Redesigning a minibinder against a Rummeliibacillus adhesin

The target is an adhesin from Rummeliibacillus.

Target sequence: MKMTEQASEFFKKEMEENNYDTIRFYNLAGCCHPTLTAEFEPAEPGDKIEIVEGIQIAIEQAVVDDLKDITIGIDQSKDEVELILDGYIIPEACNCEEHEH

Starting binder sequence: SLARELRRRGGMGFFFPRMEPKALERYINSYFYVLRRMRLSEEERRYVEEARREWRRLRRRGRPPSREELMDVFYVLAYVIKRNQ

Structure prediction before any mutation:
Amino acid sequence: MKMTEQASEFFKKEMEENNYDTIRFYNLAGCCHPTLTAEFEPAEPGDKIEIVEGIQIAIEQAVVDDLKDITIGIDQSKDEVELILDGYIIPEACNCEEHEH
Amino acid sequence: SLARELRRRGGMGFFFPRMEPKALERYINSYFYVLRRMRLSEEERRYVEEARREWRRLRRRGRPPSREELMDVFYVLAYVIKRNQ
């Protein structure tokens, strides 16, 4: 995987200021489709480890193929920093309603 | 808000791919479905119920929720799911 300059600068600053060591990419559980997520947390056993722009990246095996040729960017235009995943298609969530909510 | 409080307590939050409001609404419903099948602590159940009250409020208000309002609900649910998956 690759990173944009904007993404690498943001992540390096956050990691230095907060003493984070690793960015972990993983699937967050969903009804039909998981949500690809990144978080500052340690690698877990079995993660693929990559160094990108001097940043340690841990990748859950389930998302290794999804991120293989992706360039990671960020959008800082709003209060929340969001991932821009050039080449990744976000799965559509299923309609998983129940009578009771 | 609870989302802001959780971001503060947990340090840096999650980074999610940018999603349109309609997609966020569908993921919120998906997350409530998933959470109903998880064994939650008392504290986590309170977080989910507060998020549910806010979700119901947004739906009943008569105008579409903003992306920011939807993200606040989404974030709380994602936080609880992560701790229990």

All structures and effects on binding here are computed predictions, not measurements.

Problem: How does the binder mutant Arg7Ser+Met12Glu fare against the target compared with the starting design?

Solution: It is predicted to fare about equally, so the starting design stays. In the binder's first helix, Ser7 gives up the salt bridge to target Glu80. In the following loop, Met12 only grazes target Phe40, whereas Glu12 rests against Phe40 and Tyr20 but brings its negative charge near target Glu39. Gains and losses may cancel.

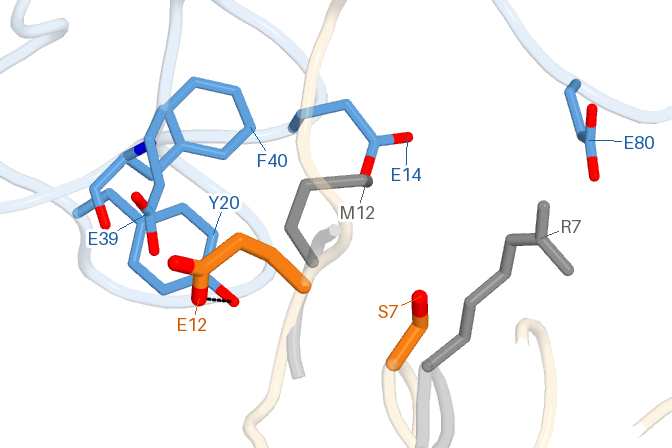
Arg7Ser+Met12Glu near target Tyr20, Glu39, Phe40 and Glu80, with old side chains gray, new ones orange and target residues blue. Here and below, any dashes link polar atoms that lie close in one sampled model; the discussion ignores those that don't recur across predictions.

Problem: If the starting design acquires Met12Arg+Phe14Pro, which way does binding move?

Solution: Upward, by prediction, and both mutations are carried forward. Binder Arg12 lies against target Phe10 and Glu14 and forms a salt bridge with the latter, while Pro14 keeps the contact Phe14 has with target Glu39. Arginine's long, positively tipped chain suits this partly oily, partly acidic patch, and proline may stiffen the loop, but their effects cannot be separated.

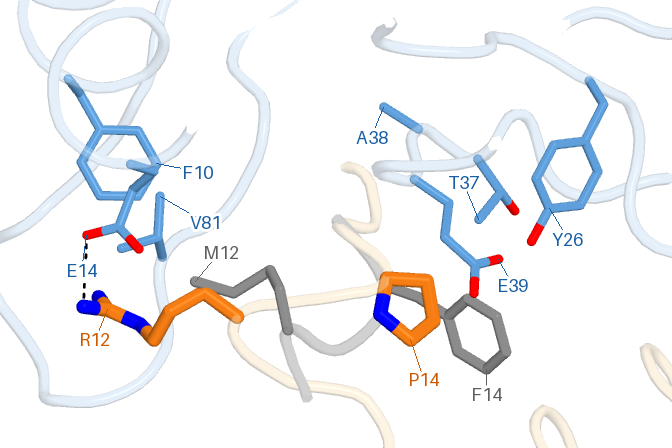
Met12Arg+Phe14Pro with target Phe10, Glu14 and Glu39.

Problem: Is Tyr27Phe an upgrade over the best design so far?

Solution: No, it is a predicted sideways move and is not kept. Without its hydroxyl, this residue in the binder's second helix loses a hydrogen bond to the backbone of target Pro91, but it touches Ile90 as well as Ala93. The added packing may offset the lost bond.

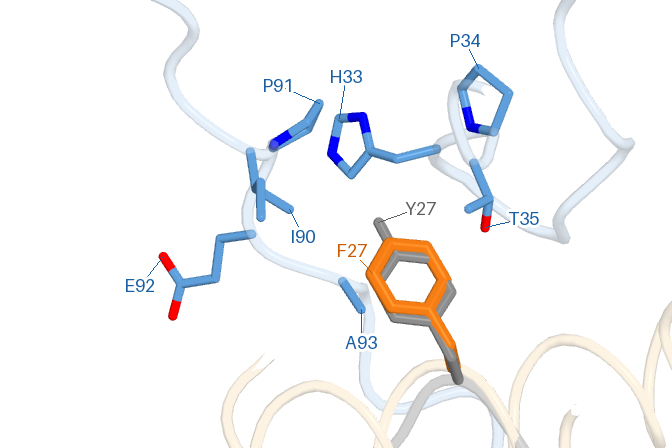
Tyr27Phe beside target Ile90, Pro91 and Ala93.

Problem: Which bin fits Arg18Pro: stronger binder, weaker binder or no change?

Solution: No change is predicted, so Arg18 stays. Proline in this binder loop trades a salt bridge to target Asp75, contact with Glu82 and a backbone hydrogen bond with Leu83 for contact with Ile84. The arginine's interactions appear replaceable.

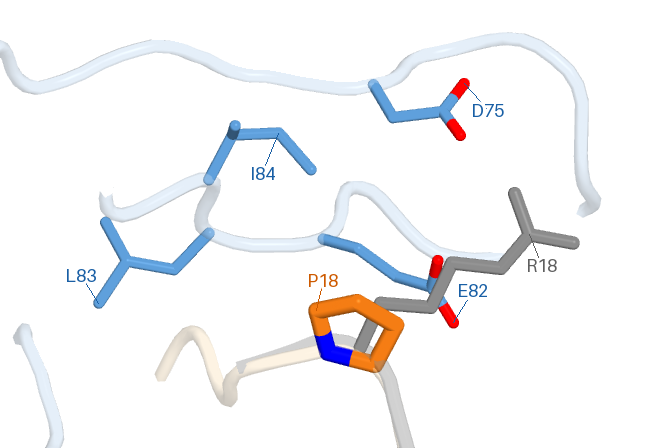
Arg18Pro with target Asp75, Glu82, Leu83 and Ile84.

Problem: How does Arg26Asn+Tyr33His compare with the best design so far?

Solution: Its modelled binding is about equal, and it is set aside. In the second helix, Asn26 touches target Ala93 instead of pairing with Glu92, and His33 keeps target Cys31 but loses Cys96. Neither lost contact seems essential.

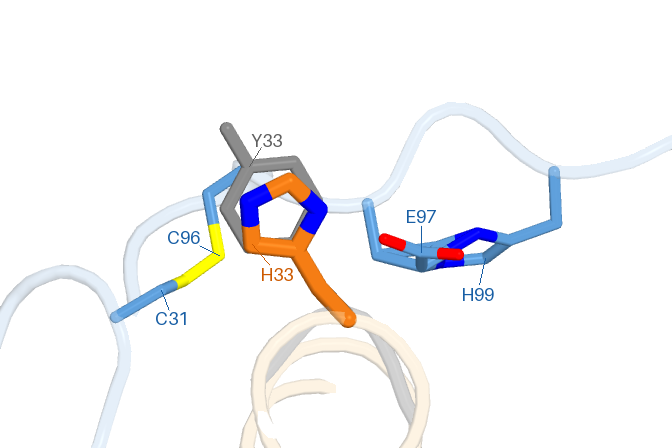
Tyr33His near target Cys31 and Cys96.

Problem: Suppose the best design so far gains Arg7Lys+Arg52Gly. Where does binding go?

Solution: Probably nowhere; the prediction stays flat and neither mutation is kept. Binder Lys7, still positive, preserves the salt bridge to target Glu80. Gly52, in the third helix, drops a salt bridge to target Glu98 at no evident cost.

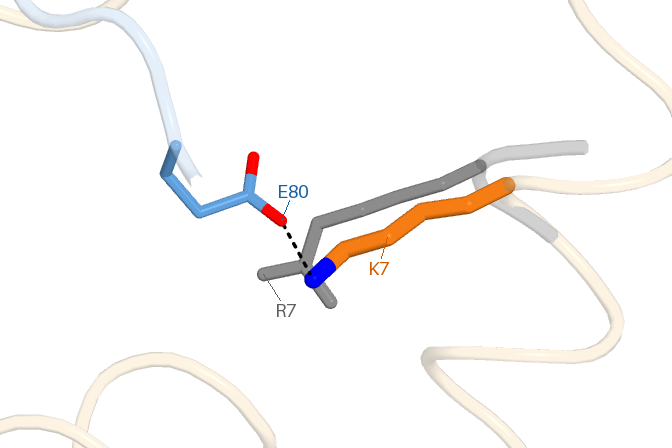
Arg7Lys beside target Glu80.

Problem: Does Arg26Asp+Asn29Ala improve on the best design so far?

Solution: No, computed binding is similar, and the pair is dropped. Binder Asp26 loses the salt bridge to target Glu92, while position 29, also in the second helix, hardly reaches the target with either side chain. Again the Glu92 pairing looks dispensable.

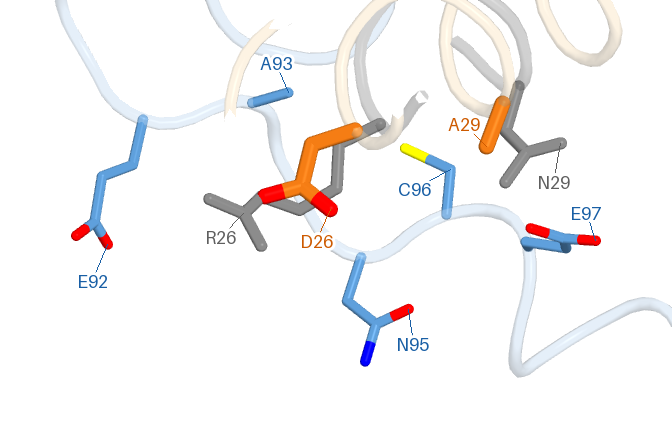
Arg26Asp+Asn29Ala with target Glu92, Ala93, Cys96 and Glu97.

Problem: Is Arg26Glu+Arg52Tyr a stronger binder, a weaker binder or unchanged?

Solution: Essentially unchanged in the prediction, so it is not adopted. The salt bridges to target Glu92 and Glu98 disappear, while binder Tyr33 gains a hydrogen bond to target Glu100. Either those bridges contribute little or new contacts compensate.

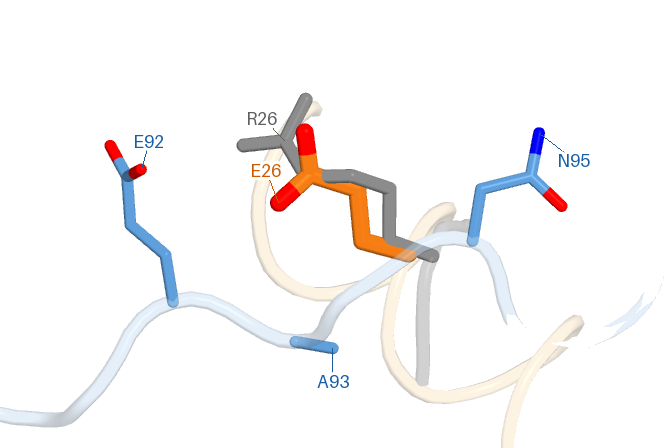
Arg26Glu near target Glu92, Ala93 and Asn95.

Problem: How does Phe16Glu+Asn29Ile fare beside the best design so far?

Solution: It is predicted to fare far worse and is rejected. Glu16, in the binder loop, still touches target Thr37 and adds Thr35, but the backbone hydrogen bond with target Leu83 is gone, and binder Phe15 loses target Phe11. Ile29 gains contact with target Cys96 and Glu98. Replacing an aromatic ring with a charge plausibly unsettles the loop, though neither mutation is tested alone.

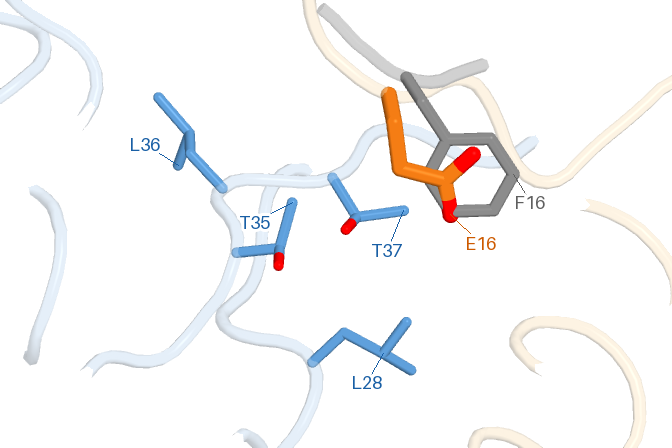
Phe16Glu with target Leu28, Thr35 and Thr37.

Problem: If Arg37Val enters the best design so far, which direction does binding take?

Solution: It is expected to stay level, and Arg37 remains. In this design neither side chain at this second-helix position holds a lasting contact with the target, which probably explains the indifference.

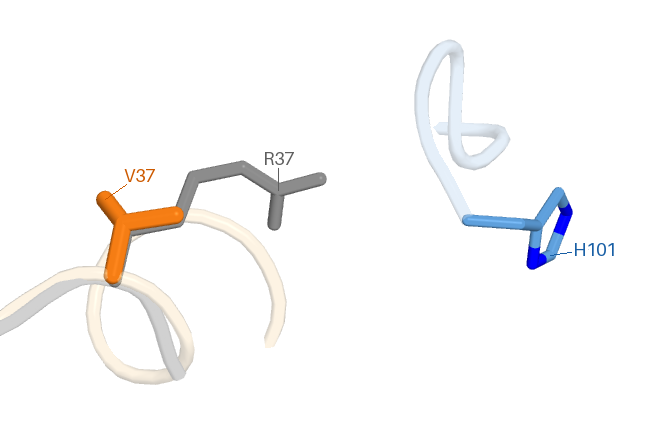
Arg37Val with target His101.

Problem: Is Phe16Tyr+Ser30Asp an upgrade for binding?

Solution: Yes, it is a predicted upgrade, and both mutations are carried forward. Binder Tyr16 retains the contact with target Thr37 and the backbone bond with Leu83. In the second helix, Ser30 bonds to the backbone of target Cys31, whereas Asp30 touches and hydrogen-bonds to target His33, a good partner for a carboxylate. Binder Phe74 also gains contact with target Thr35, and binder Tyr27 bonds to the backbone of target Pro34. Either mutation, or both, could be responsible.

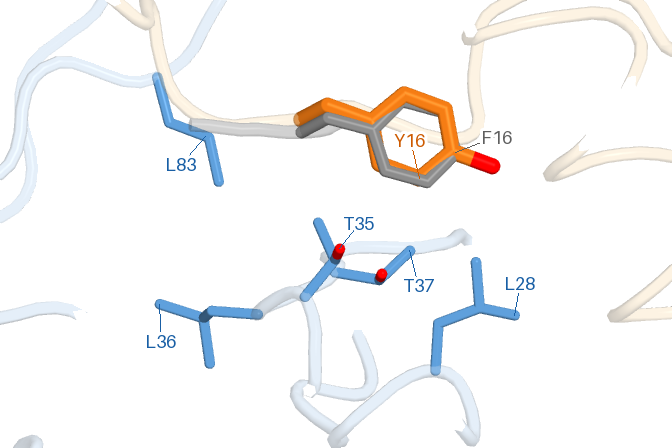
Phe16Tyr with target Thr35, Thr37 and Leu83.

Problem: Where does Gly13Lys belong: stronger, weaker or no change?

Solution: Weaker, by prediction, so Gly13 stays. Neither residue has a stable target contact, but with lysine, binder Arg12 loses its salt bridge to target Glu14 and binder Phe74 leaves target Thr35. Glycine allows backbone shapes that other residues resist, so it may help position the loop.

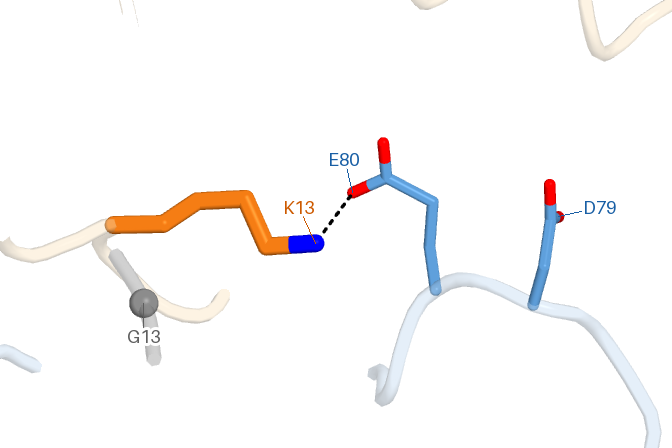
Gly13Lys with target Asp79 and Glu80.

Problem: How does Arg7Lys+Tyr16Phe do relative to the best design so far?

Solution: It does worse in the prediction and is discarded. Both positions keep their partners, target Glu80 for Lys7 and target Thr37 and Leu83 for Phe16, so their own contacts do not explain the drop. Elsewhere, binder Tyr27 loses target Pro34 and binder Phe74 loses target Thr35. Since Arg7Lys is tolerated in an earlier mutant, the missing hydroxyl is the likelier cause, though this is unproven.

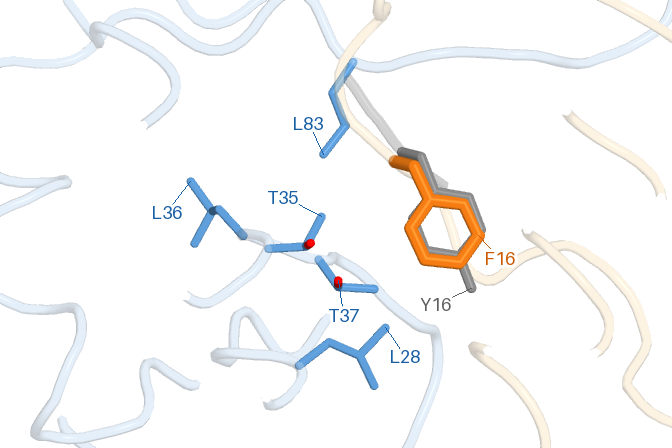
Tyr16Phe with target Thr35, Thr37 and Leu83.

Problem: With Tyr16Met+Arg18Tyr added to the best design so far, which way does binding move?

Solution: Downward, as modelled, and neither is kept. Both loop residues maintain their backbone bonds with target Leu83, and Met16 still meets target Thr37, but uncharged Tyr18 cannot form the salt bridge to target Asp75. Binder Tyr27 and Phe74 again lose target Pro34 and Thr35. Because proline is tolerated at 18, losing Tyr16 may matter more.

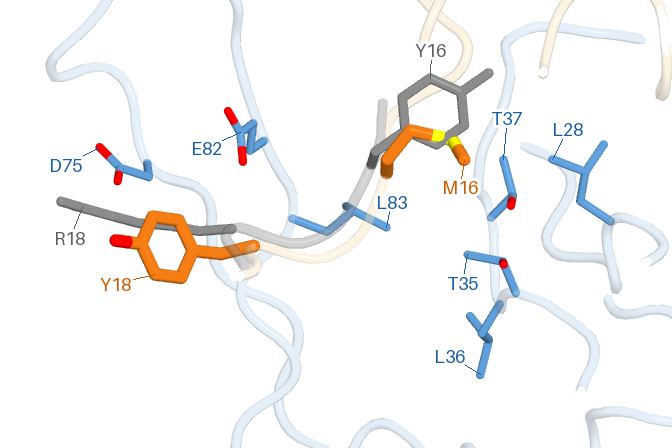
Tyr16Met+Arg18Tyr near target Thr37, Asp75, Glu82 and Leu83.

Problem: Is Tyr31Arg an upgrade over the best design so far?

Solution: Yes, predicted binding improves, and Arg31 is carried forward. In the second helix, Tyr31 leans on target Leu28 and hydrogen-bonds to His33 and Thr35. Arginine still bonds to target Thr35 and the His33 backbone, adds a bond to the Ala29 backbone and lies against Gly30. Binder Phe74 now contacts target Leu28, and binder Arg18 pairs with target Glu82 while losing its backbone bond with Leu83. Arginine's flexible reach and multiple hydrogen-bond donors probably suit the backbone carbonyls of the target loop around Gly30.

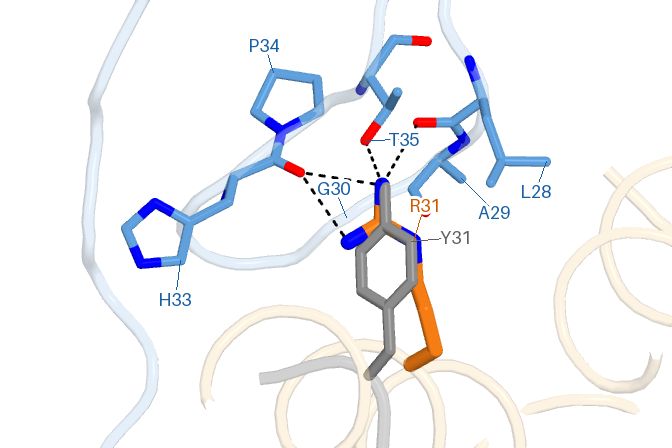
Tyr31Arg with target Leu28, Ala29, Gly30, His33 and Thr35.

Problem: Which bin takes Phe15Asn+Ala78Gln: stronger, weaker or no change?

Solution: It is predicted to be much weaker and is rejected. Binder Phe15 nestles among target Phe10, Phe11, Ala38, Phe40, Val81 and Leu83, with a backbone bond to Ala38. Small, polar Asn15 merely brushes Leu83, and binder Tyr16 loses its backbone bond to that residue. In the fourth helix, Gln78 largely gives up alanine's contact with target Leu28. Emptying the hydrophobic pocket is the likely main cause, although Gln78 may contribute.

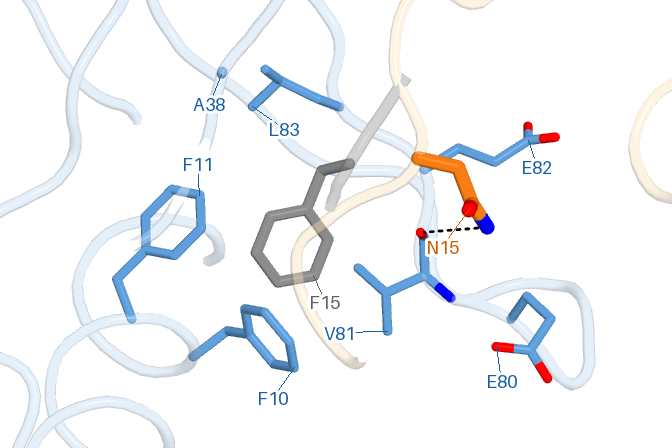
Phe15Asn with target Phe10, Phe11, Ala38, Val81 and Leu83.

Problem: How does Asn29Leu fare compared with the best design so far?

Solution: About equally, by prediction, so Asn29 stays. This second-helix asparagine only skims target Glu100. Leucine settles against target Glu98, while binder Arg31 loses contact with target Gly30. An oily side chain probably gains little from the target's acidic tail.

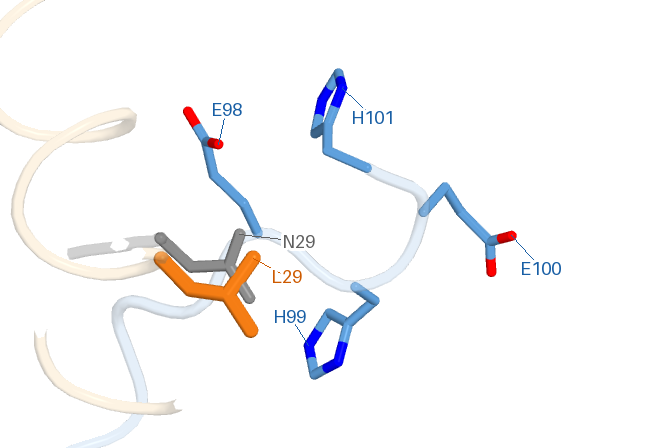
Asn29Leu near target Glu98 and Glu100.

The best design overall carries Met12Arg+Phe14Pro+Phe16Tyr+Ser30Asp+Tyr31Arg. It is predicted to bind far better than the starting design, and its interface is modelled with confidence.

Final binder sequence: SLARELRRRGGRGPFYPRMEPKALERYINDRFYVLRRMRLSEEERRYVEEARREWRRLRRRGRPPSREELMDVFYVLAYVIKRNQ

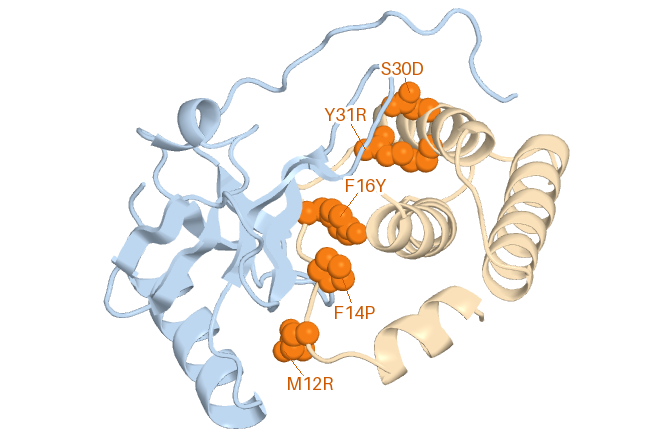
The whole final complex, with the target pale blue, the binder pale orange and side chains that differ from the start as orange spheres.

The predictions favor a binder loop that places a large hydrophobic ring, Phe15, in the target pocket around Phe10, Phe40 and Leu83, and makes backbone hydrogen bonds to target Ala38 and Leu83. Beside it they favor tyrosine at 16 against target Thr37, glycine at 13, and the jointly introduced Arg12 and Pro14, with the arginine reaching target Glu14.

In the binder's second helix, they favor hydrogen-bonding side chains facing the target loop from Ala29 to His33: Arg31, which helps as a single mutation, and Asp30, which arrives together with Tyr16. In the fourth helix, nonpolar Phe74, Ala78 and Ile81 cover target Leu28.

The predictions argue against lysine at binder position 13 and against replacing the aromatic residues at 15 and 16 with small polar or acidic ones, although that evidence comes from paired mutations. The substitutions tried at binder positions 26, 27, 29, 33, 37 and 52, mostly facing the target's acidic tail, bring no predicted gain.